# A minibinder for the ribonuclease P protein: charge and packing on a basic surface

A surface crowded with arginine and lysine poses an awkward chemical problem. Its charged side chains are long, flexible and comfortable in water, so a binder must offer them something water does not, while also fitting the aromatic and aliphatic residues beside them. The target here, the ribonuclease P protein component from Bacillota, presents such a site. All structures and effects on binding described below come from computational prediction, not from experiments.

Target sequence: MQKKYRLGGRRTFSFIYARGSRASGRYMTVITCPSARRGLRIGVVAGKKVGKSVVRNKVRRRMKEIVRRFIPYMENGYNYILVASAQASGAGFAELITDMSAALTKAGKLSDKENAERAARGE

Starting design, a 63-residue minibinder: QKFYYVRGTRGDADRLVEENGLSEDVIVFVDVDDGDDDDALVDVMFRSRAVAERLEAALRAAQ

Computed backbone of the complex, before any changes:
Amino acid sequence: MQKKYRLGGRRTFSFIYARGSRASGRYMTVITCPSARRGLRIGVVAGKKVGKSVVRNKVRRRMKEIVRRFIPYMENGYNYILVASAQASGAGFAELITDMSAALTKAGKLSDKENAERAARGE
Amino acid sequence: QKFYYVRGTRGDADRLVEENGLSEDVIVFVDVDDGDDDDALVDVMFRSRAVAERLEAALRAAQ
């Protein structure tokens, strides 16, 4: 994912994690906060329940690829943390696309669900 | 709500969290750089200062 979209800094991460608005799908939770910066920044993380390092890294890489394709359809002016749930390691790539789309739509942050999903599938 | 971060390589952090019985205390692993190998840096996020200090001590002792 391009550097300009990467969420960084312990202080910023802590604030979003503690105070952000949450919307959950089956395989992830989306946490959002308004940002003073233009555009949007995204962090993708996995906790211990997802699995060991190799499993966690695979889930993170897949979720990063999907959200990168969603960026043109996501609400600007927000910071995002996507937290993989334990079940995410068992999800197919298409299931992750549909779930991320649903979670972002529930959060009110995805403007064109059908085209976002097509973009993530490479269509 | 306060959080505490301990920086280490992915390999050392994953191993030492497990060896020291801290797996249930980890909230998430936060990327510091772009690498995904065992040498890439991560911040391990904890809710407990005492637990974070235990991992820090384990990392120092291993070096």

In the starting model, the binder's second strand lies against target Phe13, Tyr17 and Val45, while binder Asp14, Asp31 and Asp36 pair with a basic helix carrying Arg56, Arg60, Arg61 and Lys64. Each step makes one or more substitutions in the binder and is compared with the best design so far.

## The acidic loops and the first helix

Step 1 makes D34A, and the design ranks about the same. Binder Asp34 sits in a loop and forms a salt bridge with target Arg6, which alanine hardly reaches. Binder Val28 and Met45 also lose their packing on target Phe13. The salt bridge appears dispensable, perhaps because it joins flexible loops, but with nothing gained the starting design stays.

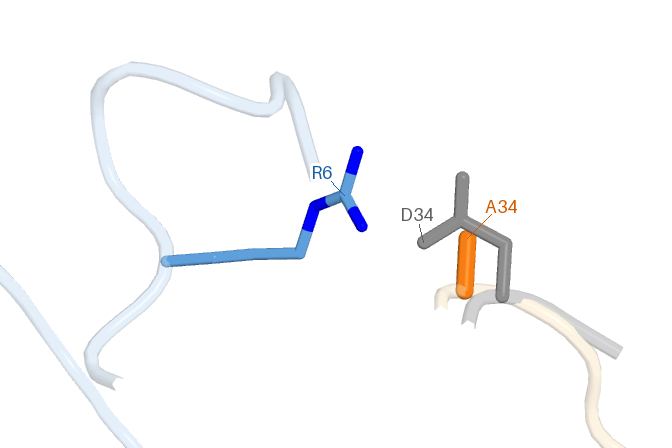
D34A beside target Arg6, with the old side chain in gray, the new one in orange and the target's residues in blue. In every panel, a dashed line is a polar contact in that particular model; the text follows the consensus of the predictions, so the two can differ.

Step 2 combines D14E, E24F and M45R, and it ranks far worse. The model finds no reliable placement for the binder, so only the old contacts can be read. Binder Asp14 pairs with target Arg56, Glu24 with target Lys48, and Met45 rests on target Phe13 and Tyr17. Removing an acid and adding an arginine plausibly suits a basic target poorly, but the substitutions cannot be separated.

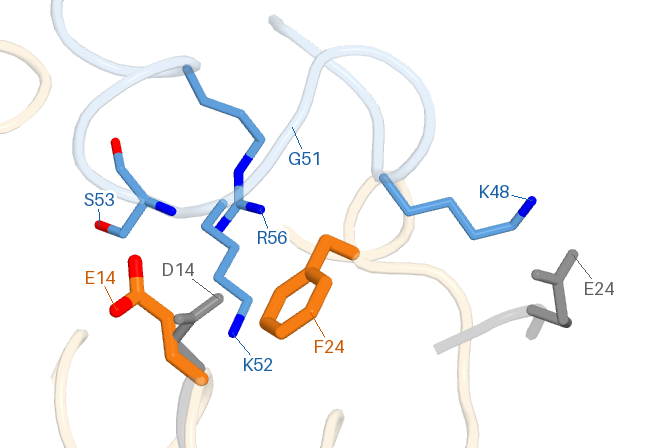
D14E and E24F, laid onto the earlier design's pose, near target Lys48, Ser53 and Arg56.

In step 3, D14L alone is predicted to diminish binding. Leucine in the binder's first helix still packs on target Ser53, as aspartate does, but cannot form the salt bridge with target Arg56. This suggests that the charge matters here, beyond simply filling the space.

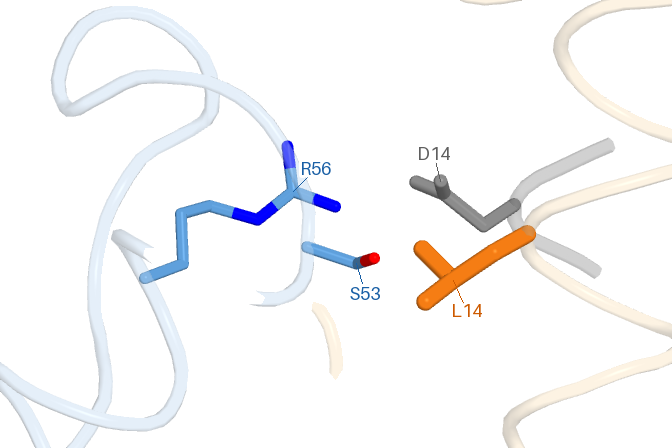
D14L with target Ser53 and Arg56.

Step 4, with F3Y, D14Y and E24Y, comes out behind in the prediction. Binder Tyr14 packs on target Ser53 and Arg56 and hydrogen bonds to Asn57, while Tyr24 rests on target Lys49, but the salt bridges at both positions are gone. Binder Tyr3 keeps target Ser14 and loses Tyr17 and Ala18. The new contacts seem not to repay the lost charges and packing.

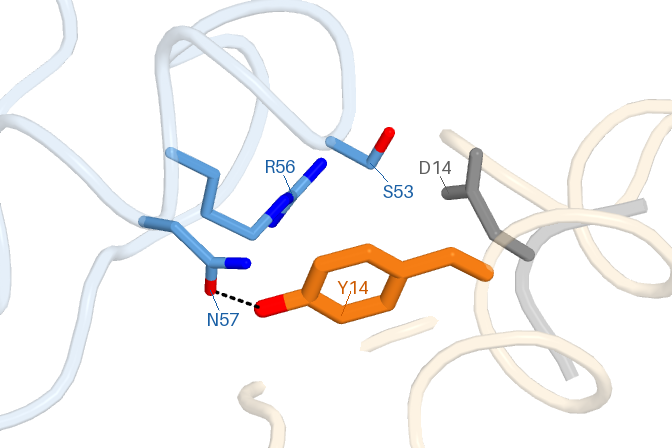
D14Y with target Ser53, Arg56 and Asn57.

Step 5 introduces R7Q, I27Y and D36E, and the variant ranks far worse. Binder Gln7 removes a like-charge approach to target Arg10, and Tyr27 still packs on target Tyr17. The clearest change is in the loop. Binder Asp36 bridges target Arg60 and Arg61 and makes a backbone hydrogen bond with Asn57, whereas the longer glutamate gives these up and pairs with Lys64. Packing on target Phe13 also thins, so several causes are possible.

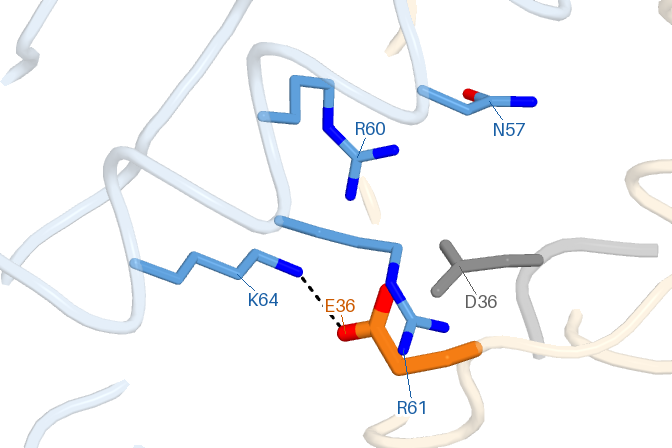
D36E among target Asn57, Arg60, Arg61 and Lys64.

## Along the second strand

Step 6 makes V30I, which is predicted to boost binding. Both side chains pack on target Phe13 from the binder's second strand. Isoleucine keeps the branched shape that suits a strand and adds a carbon, probably fitting the ring more closely. Binder Val28 and Met45 leave Phe13, while binder Tyr5 gains hydrogen bonds to the backbone of target Arg10 and Ser14. This becomes the best design so far.

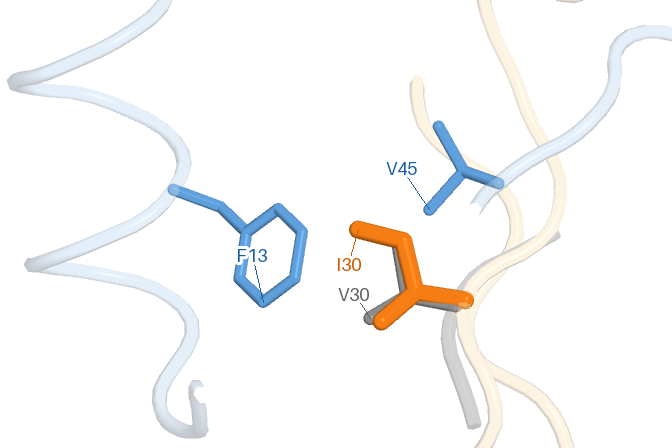
V30I with target Phe13 and Val45.

F3V, Y5E and F29V together make step 7, which ranks far worse. No dependable complex emerges. In the best design so far, binder Phe3 covers target Ser14, Tyr17 and Ala18, and Tyr5 packs on target Arg10. Binder Phe29 lies against target Gly47, Lys48 and Arg56, with a backbone hydrogen bond to Ala46. Stripping out all these rings at once may remove too much surface.

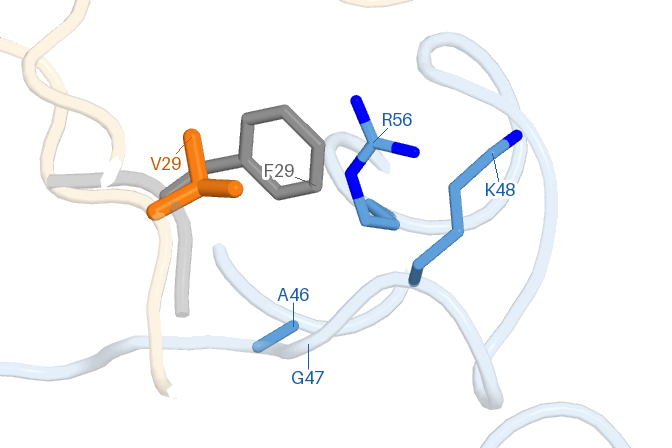
F29V, laid onto the earlier design's pose, near target Ala46, Gly47, Lys48 and Arg56.

Step 8 tries F29Y, D31L and D34F and falls far behind in the prediction. The binder's position is again uncertain. The substitutions add a hydroxyl at position 29 and remove the acids that pair with target Arg60 and Lys64 (binder Asp31) and Arg6 (binder Asp34). Since Asp34 was expendable in step 1, Asp31 is the more suspect loss, although the bulkier new side chains could also be responsible.

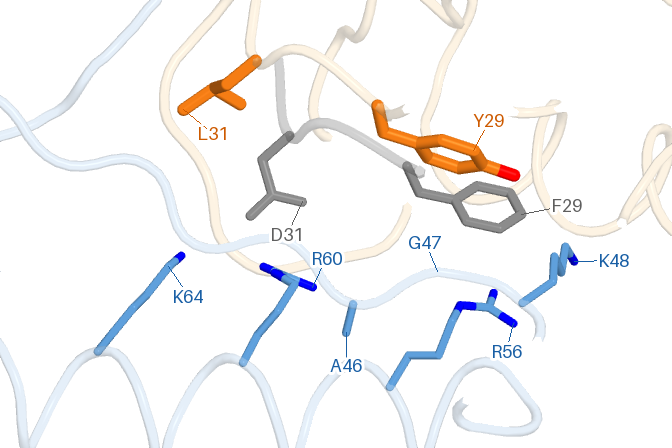
F29Y and D31L near target Ala46, Lys48, Arg56, Arg60 and Lys64.

Step 9 brings R10H, F29Y and M45I, and it too ranks far worse. The prediction does not settle on a binding mode. Binder Arg10, despite lying near the like charge of target Arg60, packs on Ser53 and hydrogen bonds to Asn57, which a shorter histidine may not reach. Binder Met45 normally rests on target Tyr17. F29Y is shared with step 8, but it is never tested alone.

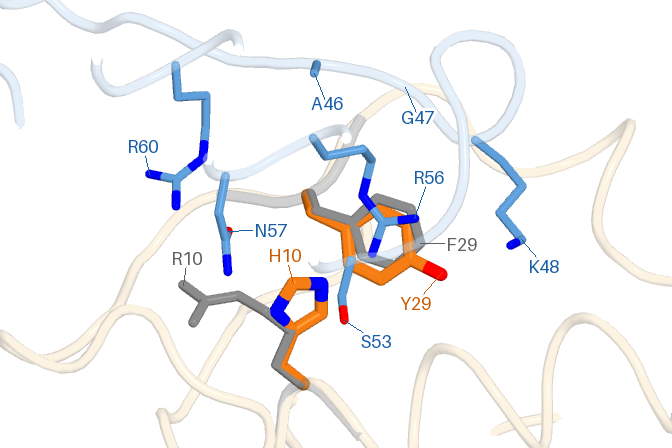
F29Y and R10H, laid onto the earlier design's pose, near target Ala46, Lys48, Ser53, Arg56, Asn57 and Arg60.

## The amino terminus and the rim of the site

With Q1F, E24G and D31S, step 10 is predicted to diminish binding sharply. Binder Phe1 gains packing on target Ala18, but Gly24 loses the salt bridge that glutamate makes with target Lys49 in the best design so far. Binder Ser31 offers target Arg60 a hydrogen bond in place of the salt bridges to Arg60 and Lys64. A neutral hydroxyl is probably a poor stand-in for a carboxylate between positive charges.

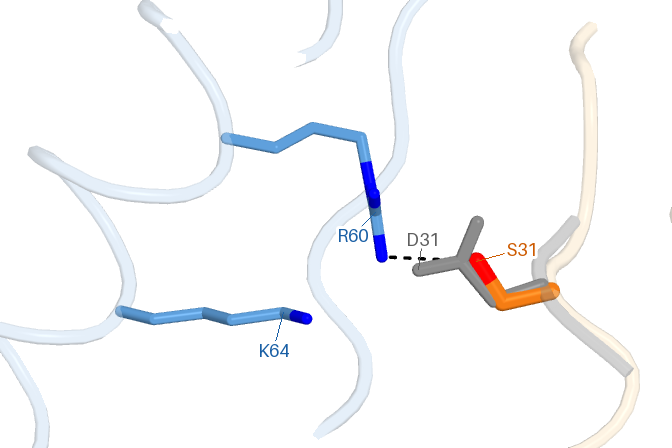
D31S with target Arg60 and Lys64.

Step 11 combines F3Y, E24M and I30F and ranks far worse. As in step 4, binder Tyr3 touches target Ser14 but no longer Tyr17 or Ala18. Met24 makes no lasting contact with the target. Binder Phe30 keeps target Phe13 and extends to Gly8, while binder Val28 slips off target Tyr17. The larger ring may shift the strand, though the lost acid and altered packing at position 3 could matter as much.

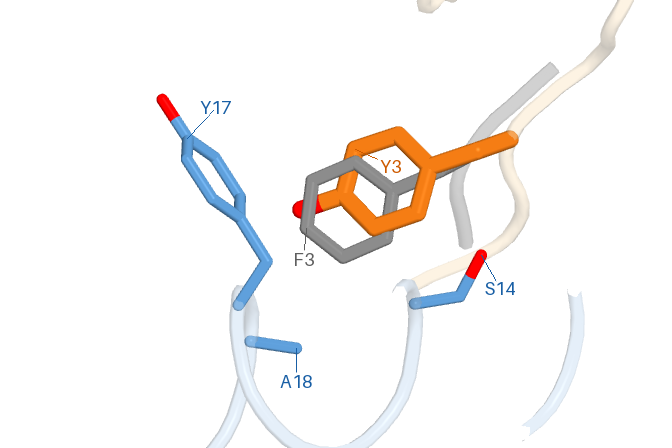
F3Y with target Ser14, Tyr17 and Ala18.

In step 12, Y5W, E24F and F29M come out behind in the prediction. Binder Trp5 keeps target Arg10 and Ser14 and adds Phe13, but lacks the tyrosine's hydrogen bonds to the target backbone. Phe24 only grazes target Lys49. Met29 loses the packing and backbone hydrogen bond that Phe29 makes around target Ala46 to Lys48. The tryptophan's extra reach apparently does not offset the other changes.

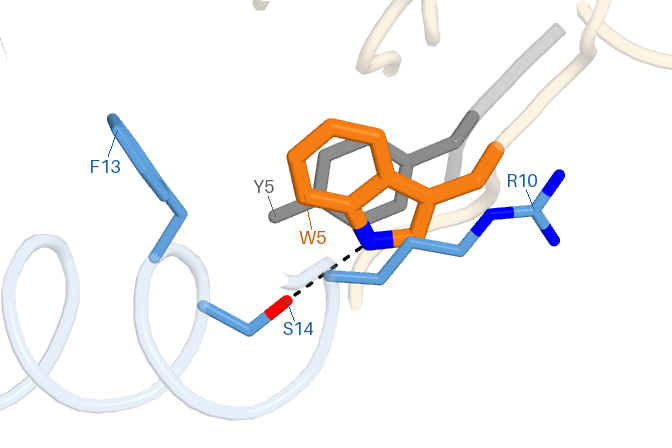
Y5W with target Arg10, Phe13 and Ser14.

Step 13 makes E18D alone, and the design ranks worse. Binder Glu18, in the first helix, scarcely touches target Lys48 and Lys52, whereas aspartate forms a salt bridge with Lys48. Meanwhile, binder Arg10 and Asp14 lose contacts with target Ser53, and binder Phe29 leaves Gly47. In this setting, the new bridge may come at the expense of how the helix sits.

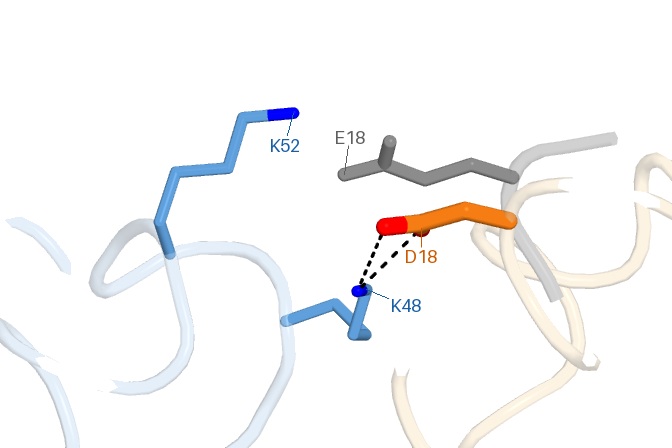
E18D with target Lys48 and Lys52.

## The nonpolar patch around Tyr17 and Val45

Step 14 introduces Y5F, E24D and V28F, and the variant ranks better. Binder Phe28 keeps the valine's packing on target Tyr17 and Val45 and trades Ala46 for Val83, in the target's sheet. Phe5 still packs on target Arg10 without the tyrosine's hydrogen bonds, and Asp24 swaps the Lys49 salt bridge for a backbone hydrogen bond with target Lys48. Binder Asp36 also gains a bridge to target Lys64. Fuller nonpolar packing is an appealing explanation, but no substitution is isolated. All three carry forward.

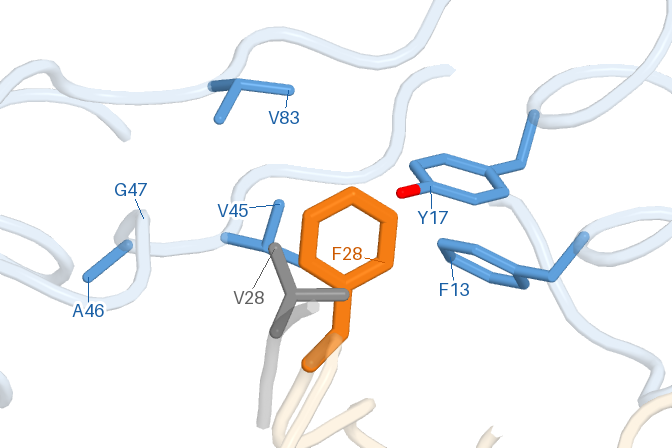
V28F among target Phe13, Tyr17, Val45, Ala46 and Val83.

V26T, F28Q and D37Q, in step 15, are predicted to diminish binding greatly. Binder positions 26 and 37 barely reach the target beforehand and make no stable contact afterward. Gln28 keeps target Val45 and hydrogen bonds to the Gly47 backbone, but gives up Tyr17 and Val83. Binder Ile27 also leaves Tyr17. A polar amide is probably ill suited to this greasy patch.

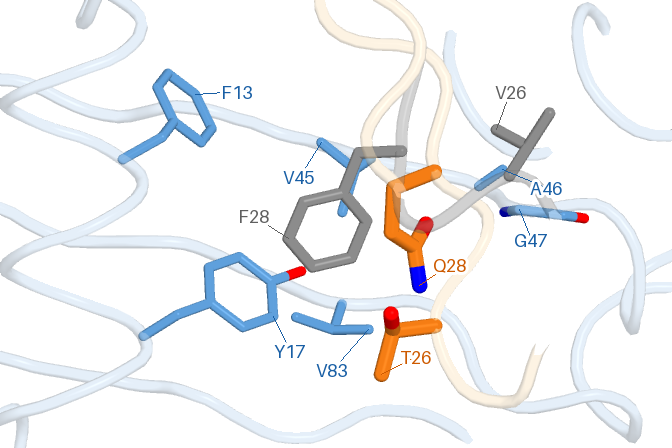
F28Q and V26T near target Phe13, Tyr17, Val45, Gly47 and Val83.

Step 16 makes R7A, F29I and M45I, and it ranks far worse. Binder Ala7 removes the like charge near target Arg10, while Ile29 loses the phenylalanine's packing on target Arg56, and binder Asp14 loses its bridge to that arginine. Ile45 packs on target Phe13 instead of Tyr17, and binder Ile27 and Arg47 also let go of Tyr17. Leaving both Arg56 and Tyr17 less engaged may explain the drop.

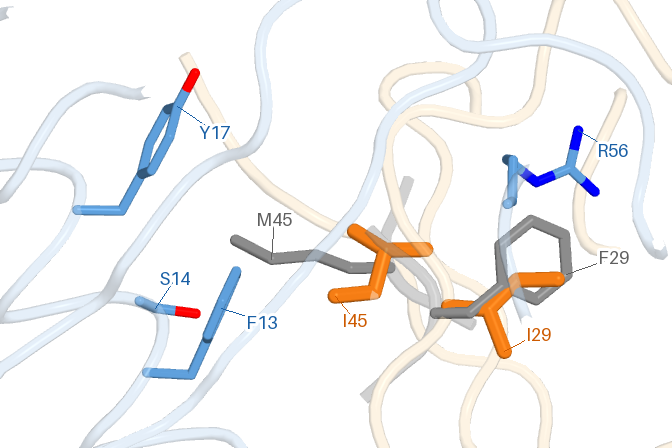
F29I and M45I near target Phe13, Ser14, Tyr17 and Arg56.

## The first helix facing Ser53 and Arg56

Step 17 combines D14E, E18D and F29I and comes out ahead in the prediction. Binder Glu14 keeps target Ser53 and the Arg56 salt bridge, though not the hydrogen bond to Asn57. Asp18 now packs on target Lys52, hydrogen bonds to the Ser53 backbone and also bridges Arg56. Ile29 makes little contact, while binder Phe28 extends to target Phe13 and Ile81.

Each substitution has appeared in a lower-ranked variant, E18D on its own, so context evidently matters. One reading is that removing the ring from Arg56 pays only when the helix's acids take over. All three are kept.

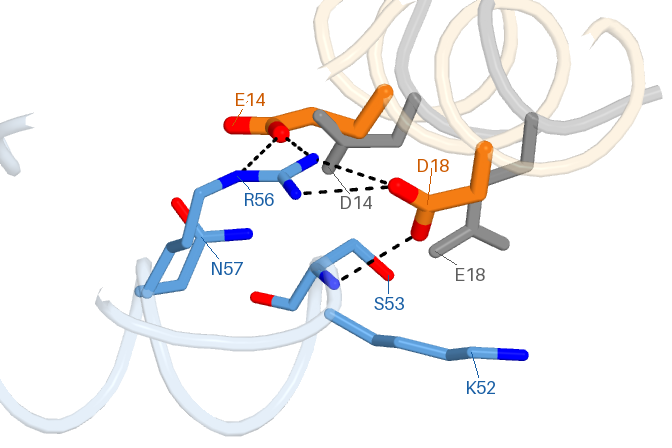
D14E and E18D with target Lys52, Ser53, Arg56 and Asn57.

Step 18, with E14M, D25L and D31E, ranks worse. Binder Met14 packs on target Ser53 and Asn57 but has no charge for Arg56, and binder Asp18 loses its bridge to that arginine as well. Glu31 preserves the pairing with target Arg60 and Lys64, and position 25 has no steady contact either way. As in step 3, the missing acid at position 14 is the likeliest cause.

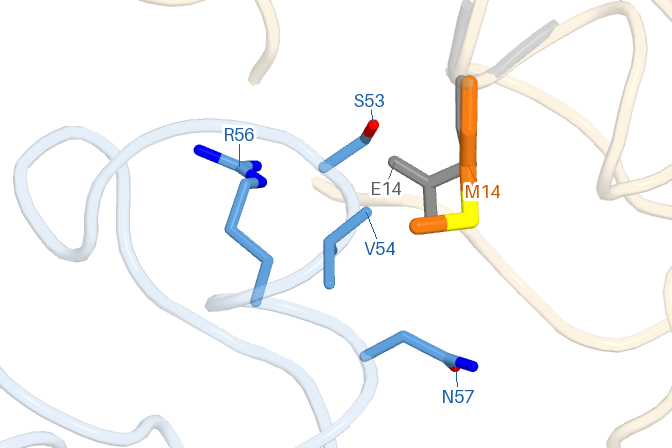
E14M with target Ser53, Val54, Arg56 and Asn57.

## The whole interface

The best design overall is that of step 17, carrying Y5F, D14E, E18D, E24D, V28F, F29I and V30I. It ranks far better than the starting design, and its interface is predicted with confidence.

Final design: QKFYFVRGTRGDAERLVDENGLSDDVIFIIDVDDGDDDDALVDVMFRSRAVAERLEAALRAAQ

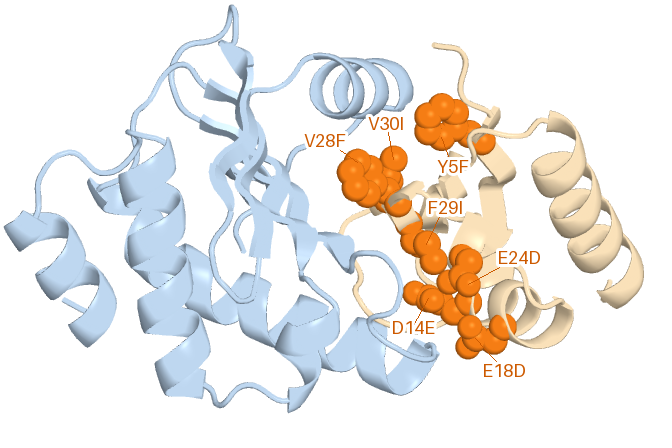
The final complex, with the target in pale blue, the binder in pale orange and the side chains that differ from the start as orange spheres.

The predictions favor a nonpolar strand flanked by well-placed acids. Binder Phe28 covers target Phe13, Tyr17, Val45, Ile81 and Val83, and isoleucine is preferred to valine at position 30, against Phe13. Binder Phe3, Ile27 and Met45 surround target Tyr17, and Phe5 lies on target Arg10.

On the basic helix, the predictions favor an acid at binder position 14 for target Arg56, joined by Asp18 when Glu14 and Ile29 are present. Binder Asp31 and Asp36 serve target Arg60 and Lys64. The bridge from Asp34 to target Arg6 appears optional.

The clearest thing to avoid is an uncharged side chain at position 14. Variants with a neutral residue at 31, a polar one at 28, tyrosine at 3 or 29, or a replacement for Met45 also rank worse, though always alongside other substitutions. An added salt bridge is not enough in itself: the favored designs combine charge pairing with close nonpolar packing.